Side chains at a nanobody interface with a bacterial DUF6883 protein

A tyrosine, carried on a loop just past a short helix, was the most distinctive residue in this region of the target, a bacterial DUF6883 domain-containing protein. The binder was a 123-residue nanobody. All structures and binding outcomes here were computed predictions, and none was measured.

Target sequence: MKPVPATAVVALQLEIGYAMKIPNADRAVIDAGKLVDYLLNPEHRRGGSKAALLISFGYSSAAWQQLEEALRRDHLSQDVFRVRQSAYGTRYEIRAHLSTPIGQPLMLRSVWQVDTGTDVPRFITAYPD

Starting nanobody: QVQLVESGGGLVQAGGSLRLSCAASGAVDDISQMTWFRQAPGKEREFVAAVIWVNGRATYLPSVKGRFTISRDNAKNTVYLQMSSLKPEDTAVYYCGGSEILGRVRASEIDYWGQGTQVTVSS

Predicted structure:
């Protein structure tokens, strides 16, 4: 029996890695309040450090639509990094660069969920990688 | 912690069939991918097949493609490997592996392992 060659290992990894995108990504829901009141709010008790980072890359709560657009353009198009299934739904994690207003890419993990009995992903949270 | 228990191994003649099972328990919600590996004496563990837990999409080692089928039963938290047209070179200990990250095909990248089940294919 011969071992699998290195090129075949890479091909297997690519095949698995390309096997899944978030379903219905074009219909994904991103709650504006989660962007304005949490991710872009440096005074938020739990999210303030994420907000400080995003603001340092040029995002602002006043122009929250820029962050929404970046998440749709740069993250929802990407392969799923990690997926978990439960009785409450399917949770998808994406790890990808986010283009930012200052032009410096930010490596971010975003979390999305499709609730049981539904077919549309909704944005849960994001944090730096 | 995830626990994986393989079963279904045994002795079978060349050309025969065998179905392996892998029952998962514990923190199974953390698993993105289930994988079968095999290890012949004196060899390293070799990727055989993988399945994405949530959608059942499967990937196979080329030498087993068309002969082996990996599948899952999410209600039982169980993964199967249906092996057909078995050859003496398929003789090995078969291990079930679980990973939290998609795309893991190397043994060193697998997060959880079962204890293995012996498959012996006689000529």
């Amino acid at each position: 029996m011969k071992p699998v060659p290195a090129t075949a290992v890479v091909a297997l990894q690519l095949e698995i890695g390309y096997a899944m995108k978030i379903p219905n990504a074009d219909r994904a829901v991103i709650d504006a309040g989660k962007l304005v009141d949490y991710l872009l709010n440096p005074e938020h008790r739990r999210g303030g450090s994420k907000a400080a980072l995003l603001i340092s890359f040029g995002y602002s709560s006043a122009a929250w639509q820029q962050l929404e657009e970046a998440l749709r353009r740069d993250h929802l198009s990407q392969d799923v990094f990690r997926v978990r299934q439960s009785a409450y739904g399917t949770r998808y994690e994406i790890r990808a660069h986010l283009s930012t207003p200052i032009g410096q890419p930010l490596m971010l993990r975003s979390v999305w969920q499709v609730d049981t009995g539904t077919d549309v992903p909704r944005f849960i949270t994001a944090y730096p990688d | 912690q995830v626990q994986l228990v393989e079963s279904g191994g045994g002795l079978v003649q060349a050309g025969g069939s065998l179905r392996l099972s892998c029952a998962a328990s514990g923190a199974v919600d953390d698993i993105s991918q289930m994988t079968w590996f095999r290890q012949a004496p004196g060899k390293e563990r070799e990727f055989v097949a993988a399945v994405i837990w949530v959608n059942g999409r499967a990937t196979y080692l080329p030498s087993v493609k068309g002969r082996f089928t990996i599948s899952r039963d999410n209600a039982k938290n169980t993964v199967y490997l249906q092996m057909s047209s078995l050859k003496p070179e398929d003789t090995a200990v078969y291990y079930c592996g679980g990973s939290e990250i998609l795309g893991r095909v190397r043994a060193s990248e697998i997060d959880y392992w079962g204890q293995g089940t012996q498959v012996t294919v006689s000529s």

Numbering ran sequentially along each chain, with no antibody scheme. The target's tyrosine was Y18, followed in its loop by A19 and M20, and a strand ran from F81 to S86. At the start, binder D30 in CDR1 formed a salt bridge with target R84, while binder S32 and the CDR3 residue L102 hydrogen-bonded to the strand's backbone. In CDR2, I52 and V54 rested against target M20. Each mutant was compared with the parent sequence, meaning the best design up to that point.

1. Modelling S32→T suggested poorer binding to the target. Binder S32 had hydrogen-bonded to the backbone of target V83, whereas the threonine mutant could not be placed reliably. Threonine keeps the hydroxyl but adds a methyl branch, so space beside the strand was probably tight. Serine stayed.

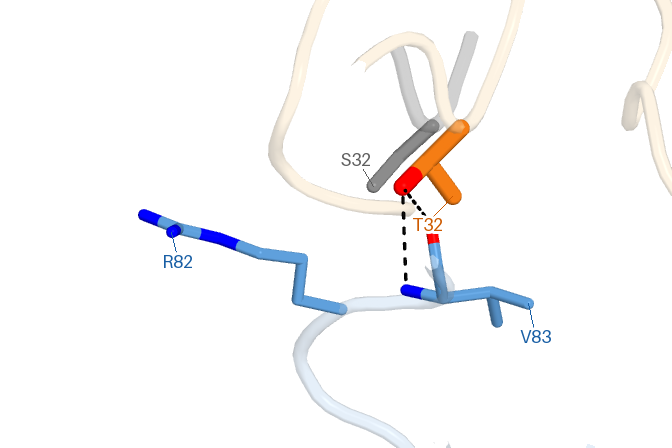
S32→T beside target R82 and V83, with the old side chain in gray, the new one in orange and target residues in blue. Only one of the repeated predictions is pictured each time, with dashes for its possible hydrogen bonds; some don't hold up in repeat predictions, and the text doesn't count them.

2. Applied to this binder, Q33→N was predicted to be neutral for binding. Q33 in CDR1 had only grazed target I16, and the shorter asparagine made no lasting contact. The binder shifted, gaining contacts with target G17 and Y18 while losing others with Q13, I16 and A19. These changes may have offset one another, and the mutation was not kept.

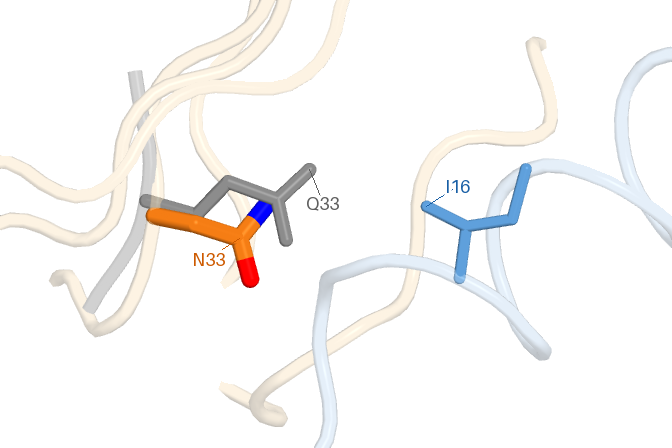
Q33→N beside target I16.

3. With D29→I, predicted binding improved over the parent sequence. The CDR1 aspartate had merely brushed target R84, Q85 and S86, whereas isoleucine settled against Q85 and S86. A carboxylate is costly to shield from water unless it finds a good partner, so removing the charge may have mattered as much as adding the packing. This mutant became the parent sequence.

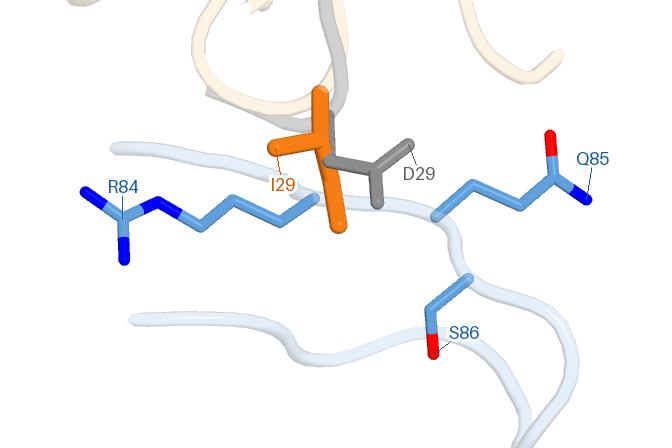
D29→I with target R84, Q85 and S86.

4. For L102→F, the direction of predicted binding was sharply downward. Binder L102 had nestled against target M20, V80 and V83 while its backbone hydrogen-bonded to that of F81. With phenylalanine, no dependable binding arrangement emerged. Both side chains are hydrophobic, which suggested a problem of shape, with the larger, rigid ring unable to fit where leucine did. Leucine was retained.

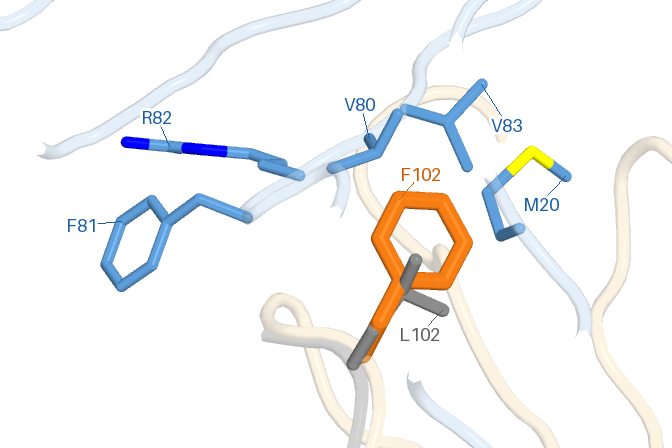
L102→F laid onto the earlier design's pose, with target M20, V80, F81, R82 and V83.

5. In silico, the affinity of the I29→V mutant was on par with the parent sequence. Valine, one carbon smaller, gave up the packing against target Q85 and S86 and only skimmed V83 through Q85. Contacts elsewhere with target M1 and V9 also lapsed. Close packing at binder position 29 therefore seemed dispensable, which pointed to the loss of aspartate as the source of the earlier gain. I29 stayed.

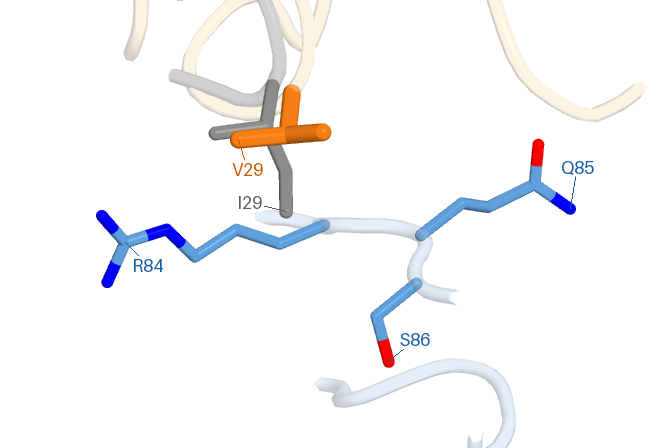
I29→V with target R84, Q85 and S86.

6. The binder was changed by S32→L, and what followed was a large impairment of predicted binding. In place of the hydrogen bond from serine to the target's V83 backbone, there was no trustworthy pose to examine. Leucine both removes the hydroxyl and adds bulk, and either could have been responsible. The mutation was discarded.

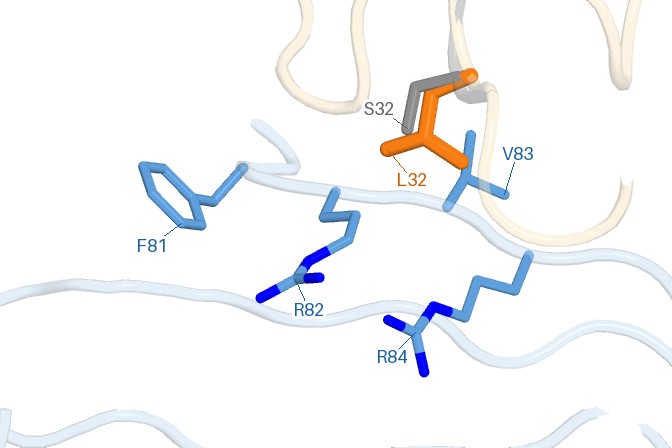
S32→L laid onto the earlier design's pose, with target F81 through R84.

7. Modelling E100→P suggested essentially unchanged binding. E100 in CDR3 had formed a salt bridge with target R82, which proline scarcely reached. Elsewhere, binder R57 gained a hydrogen bond to the backbone of target A19, and some CDR2 packing on target A19 and E15 was lost. The salt bridge apparently contributed little on balance, as is common for charge pairs exposed to water. E100 was kept.

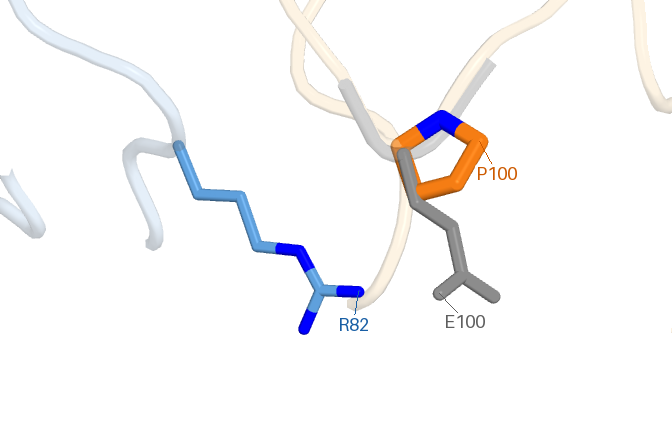
E100→P beside target R82.

8. Applied to the parent sequence, I31→Y was predicted to be strongly detrimental to binding. I31 in CDR1 had made only glancing contact with target V83, yet the tyrosine mutant had no reliable pose. So light a contact did not explain the result, although the isoleucine may have supported the shape of its own loop. It remained in place.

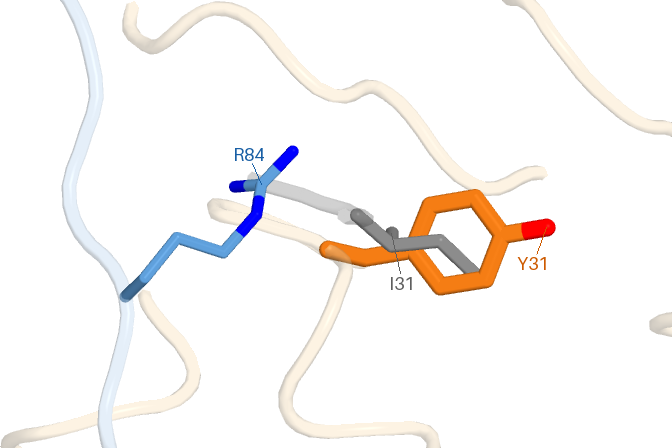
I31→Y near target R84.

9. With S32→K, predicted binding deteriorated greatly versus the parent sequence. Once again, replacing the serine that bonded to the target's V83 backbone left the complex uncertain. A positive charge near target R82 might have been unwelcome, but uncharged threonine and leucine had also done poorly, so size was the more general explanation. Lysine was not adopted.

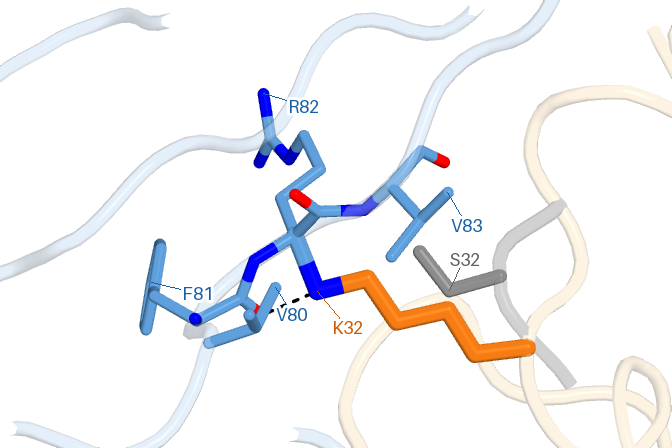
S32→K with target V80 through V83.

10. For G103→R, the direction of predicted binding was upward. The CDR3 glycine had offered a backbone hydrogen bond to target Q13. Arginine instead formed a salt bridge with target D79, hydrogen-bonded to the E15 backbone and lay against A19, roles that suit a long side chain with a charged tip. The binder also shifted, bringing its A50 and V51 onto target Y18 and moving its framework F47 from target L12 to L14. The gain plausibly reflected both the arginine's contacts and the new seating. R103 was carried forward alongside I29.

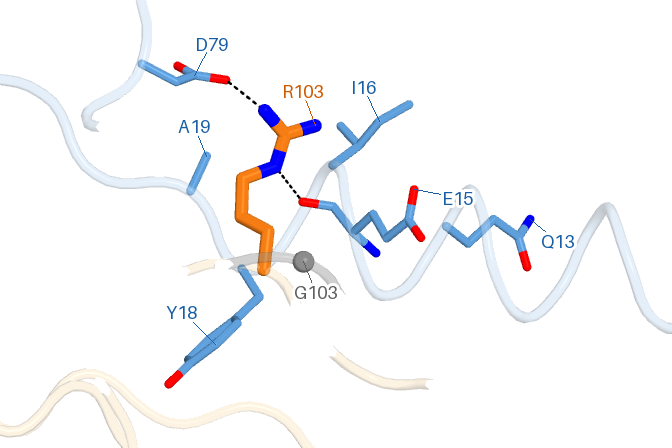
G103→R with target Q13, E15, I16, Y18, A19 and D79.

11. In silico, the affinity of the S32→Y mutant fell far below that of the parent sequence. No convincing pose replaced the one in which serine bonded to the target's V83 backbone. Tyrosine has a hydroxyl too, but holds it at the far end of a ring, probably too distant to serve the same purpose. Serine again stayed.

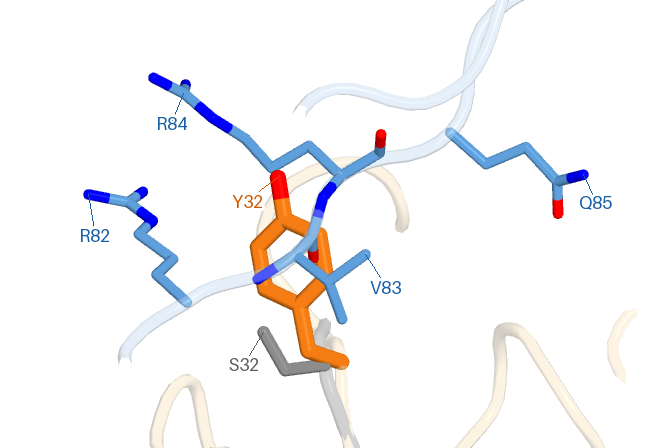
S32→Y laid onto the earlier design's pose, with target R82 through Q85.

12. The binder was changed by I52→F, and an enhancement of predicted binding followed. This CDR2 position kept its backbone hydrogen bond to target Y18 and its packing against Y18 and M20, and now also covered A19. The backbones of binder A50 and R57 gained hydrogen bonds to Y18, and binder L102 gained packing against target F81. The broad ring appeared to seat CDR2 more snugly on the tyrosine's loop. F52 joined the parent sequence.

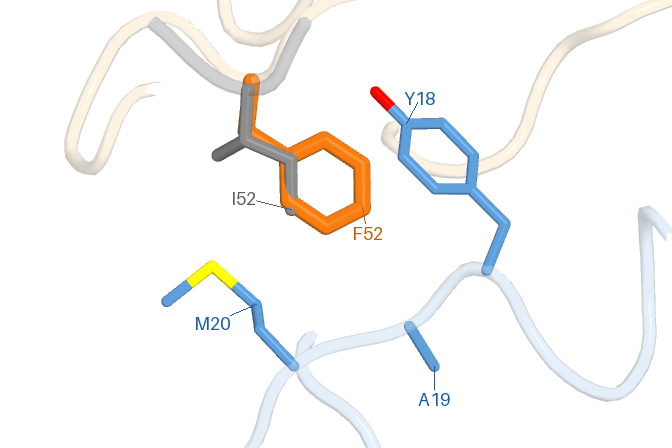
I52→F with target Y18, A19 and M20.

13. Modelling T59→E suggested much poorer binding. Like the CDR2 threonine it replaced, glutamate lay against target L14 and Y18. Binder L61 gained contact with target V10, while binder L102 and V105 lost their packing on target F81 and E15, respectively. The local contacts alone did not explain the drop, but pressing a negative charge against leucine and an aromatic ring was a likely cost. Threonine was retained.

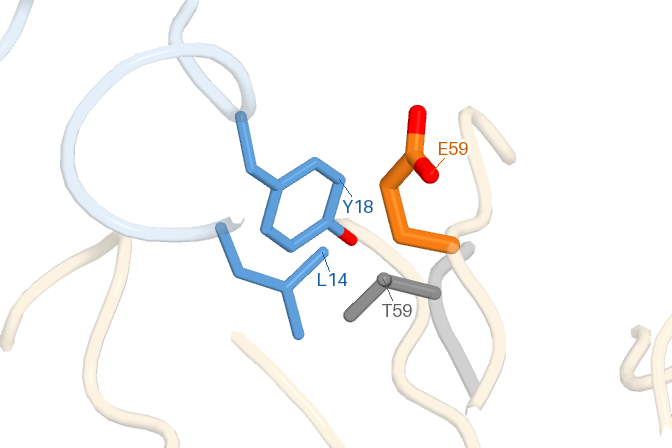
T59→E with target L14 and Y18.

14. Applied to this binder, I29→Y was predicted to be roughly neutral. Tyrosine lost the packing against target Q85 and S86 and made only light contact with V83 through Q85, much as valine had. Uncharged residues of quite different sizes had now behaved alike here, supporting the idea that aspartate had been a liability. I29 remained.

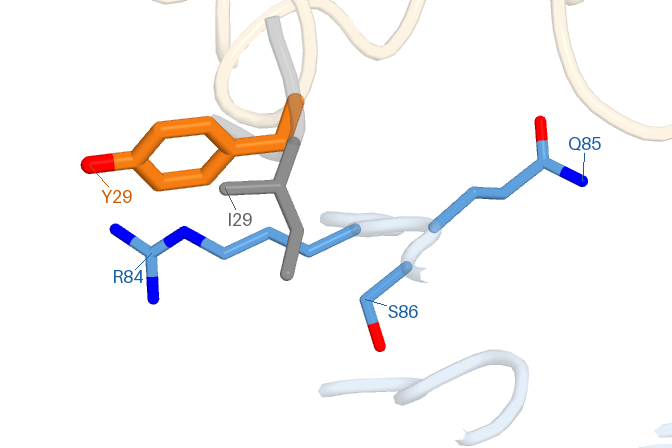
I29→Y with target R84, Q85 and S86.

15. With F52→V, predicted binding deteriorated steeply versus the parent sequence. Where phenylalanine had covered target Y18, A19 and M20, valine hardly reached I16 and M20. The binder shifted, its A50 and V51 let go of target Y18, and its F47 returned to target L12. Since isoleucine had also supported the Y18 contacts, valine was probably just too small to hold that arrangement. It was rejected.

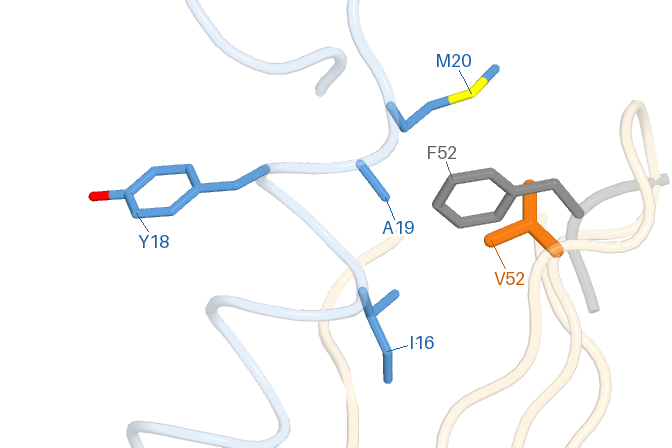
F52→V with target I16, Y18, A19 and M20.

16. For F52→Y, predicted binding moved in no clear direction. Tyrosine preserved the backbone hydrogen bond to target Y18 and the packing against Y18 and M20, though not A19, and its hydroxyl bonded to the Y18 backbone. Among other adjustments, binder R103 lost its own bond to that backbone. The hydroxyl thus seemed to bring an exchange of interactions with no net benefit, and F52 was kept.

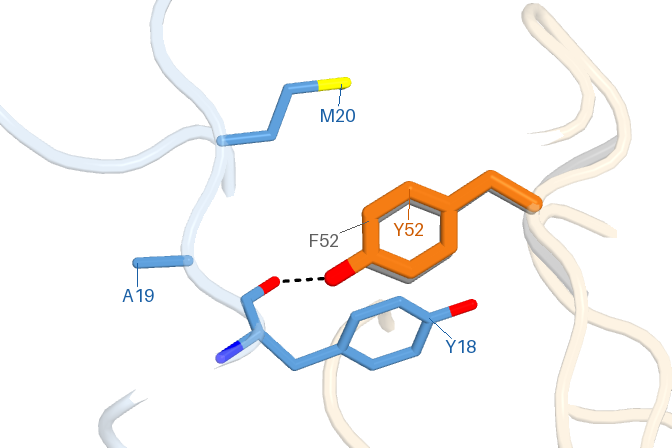
F52→Y with target Y18, A19 and M20.

The best design overall carried D29→I/I52→F/G103→R. It was predicted to bind far better than the starting nanobody, with moderate confidence in the modelled interface.

Final nanobody: QVQLVESGGGLVQAGGSLRLSCAASGAVIDISQMTWFRQAPGKEREFVAAVFWVNGRATYLPSVKGRFTISRDNAKNTVYLQMSSLKPEDTAVYYCGGSEILRRVRASEIDYWGQGTQVTVSS

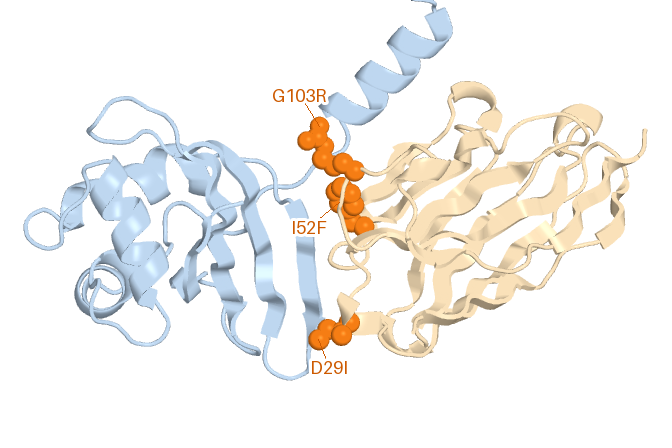
The whole final complex, with the target in pale blue, the binder in pale orange and the side chains changed by D29→I/I52→F/G103→R as orange spheres.

Taken together, the predictions favored a binder that held both the target's F81 to S86 strand and its Y18 loop. Along the strand, they preferred a small serine at binder position 32, bonded to the target's V83 backbone, and leucine at 102, fitted against target M20, V80, F81 and V83. Binder position 29 was more permissive, accepting isoleucine, valine or tyrosine. Binder D30 and V54 also contacted the strand, but their importance was untested.

At the loop, the predictions favored an aromatic ring, phenylalanine or tyrosine, at binder position 52, with the CDR2 backbone hydrogen-bonding to target Y18. They also favored uncharged threonine at 59 and an arginine at 103 that reached target D79. The binder changes they argued against were larger residues at 32, tyrosine at 31, phenylalanine at 102, a side chain as small as valine at 52, and a negative charge at 29 or 59.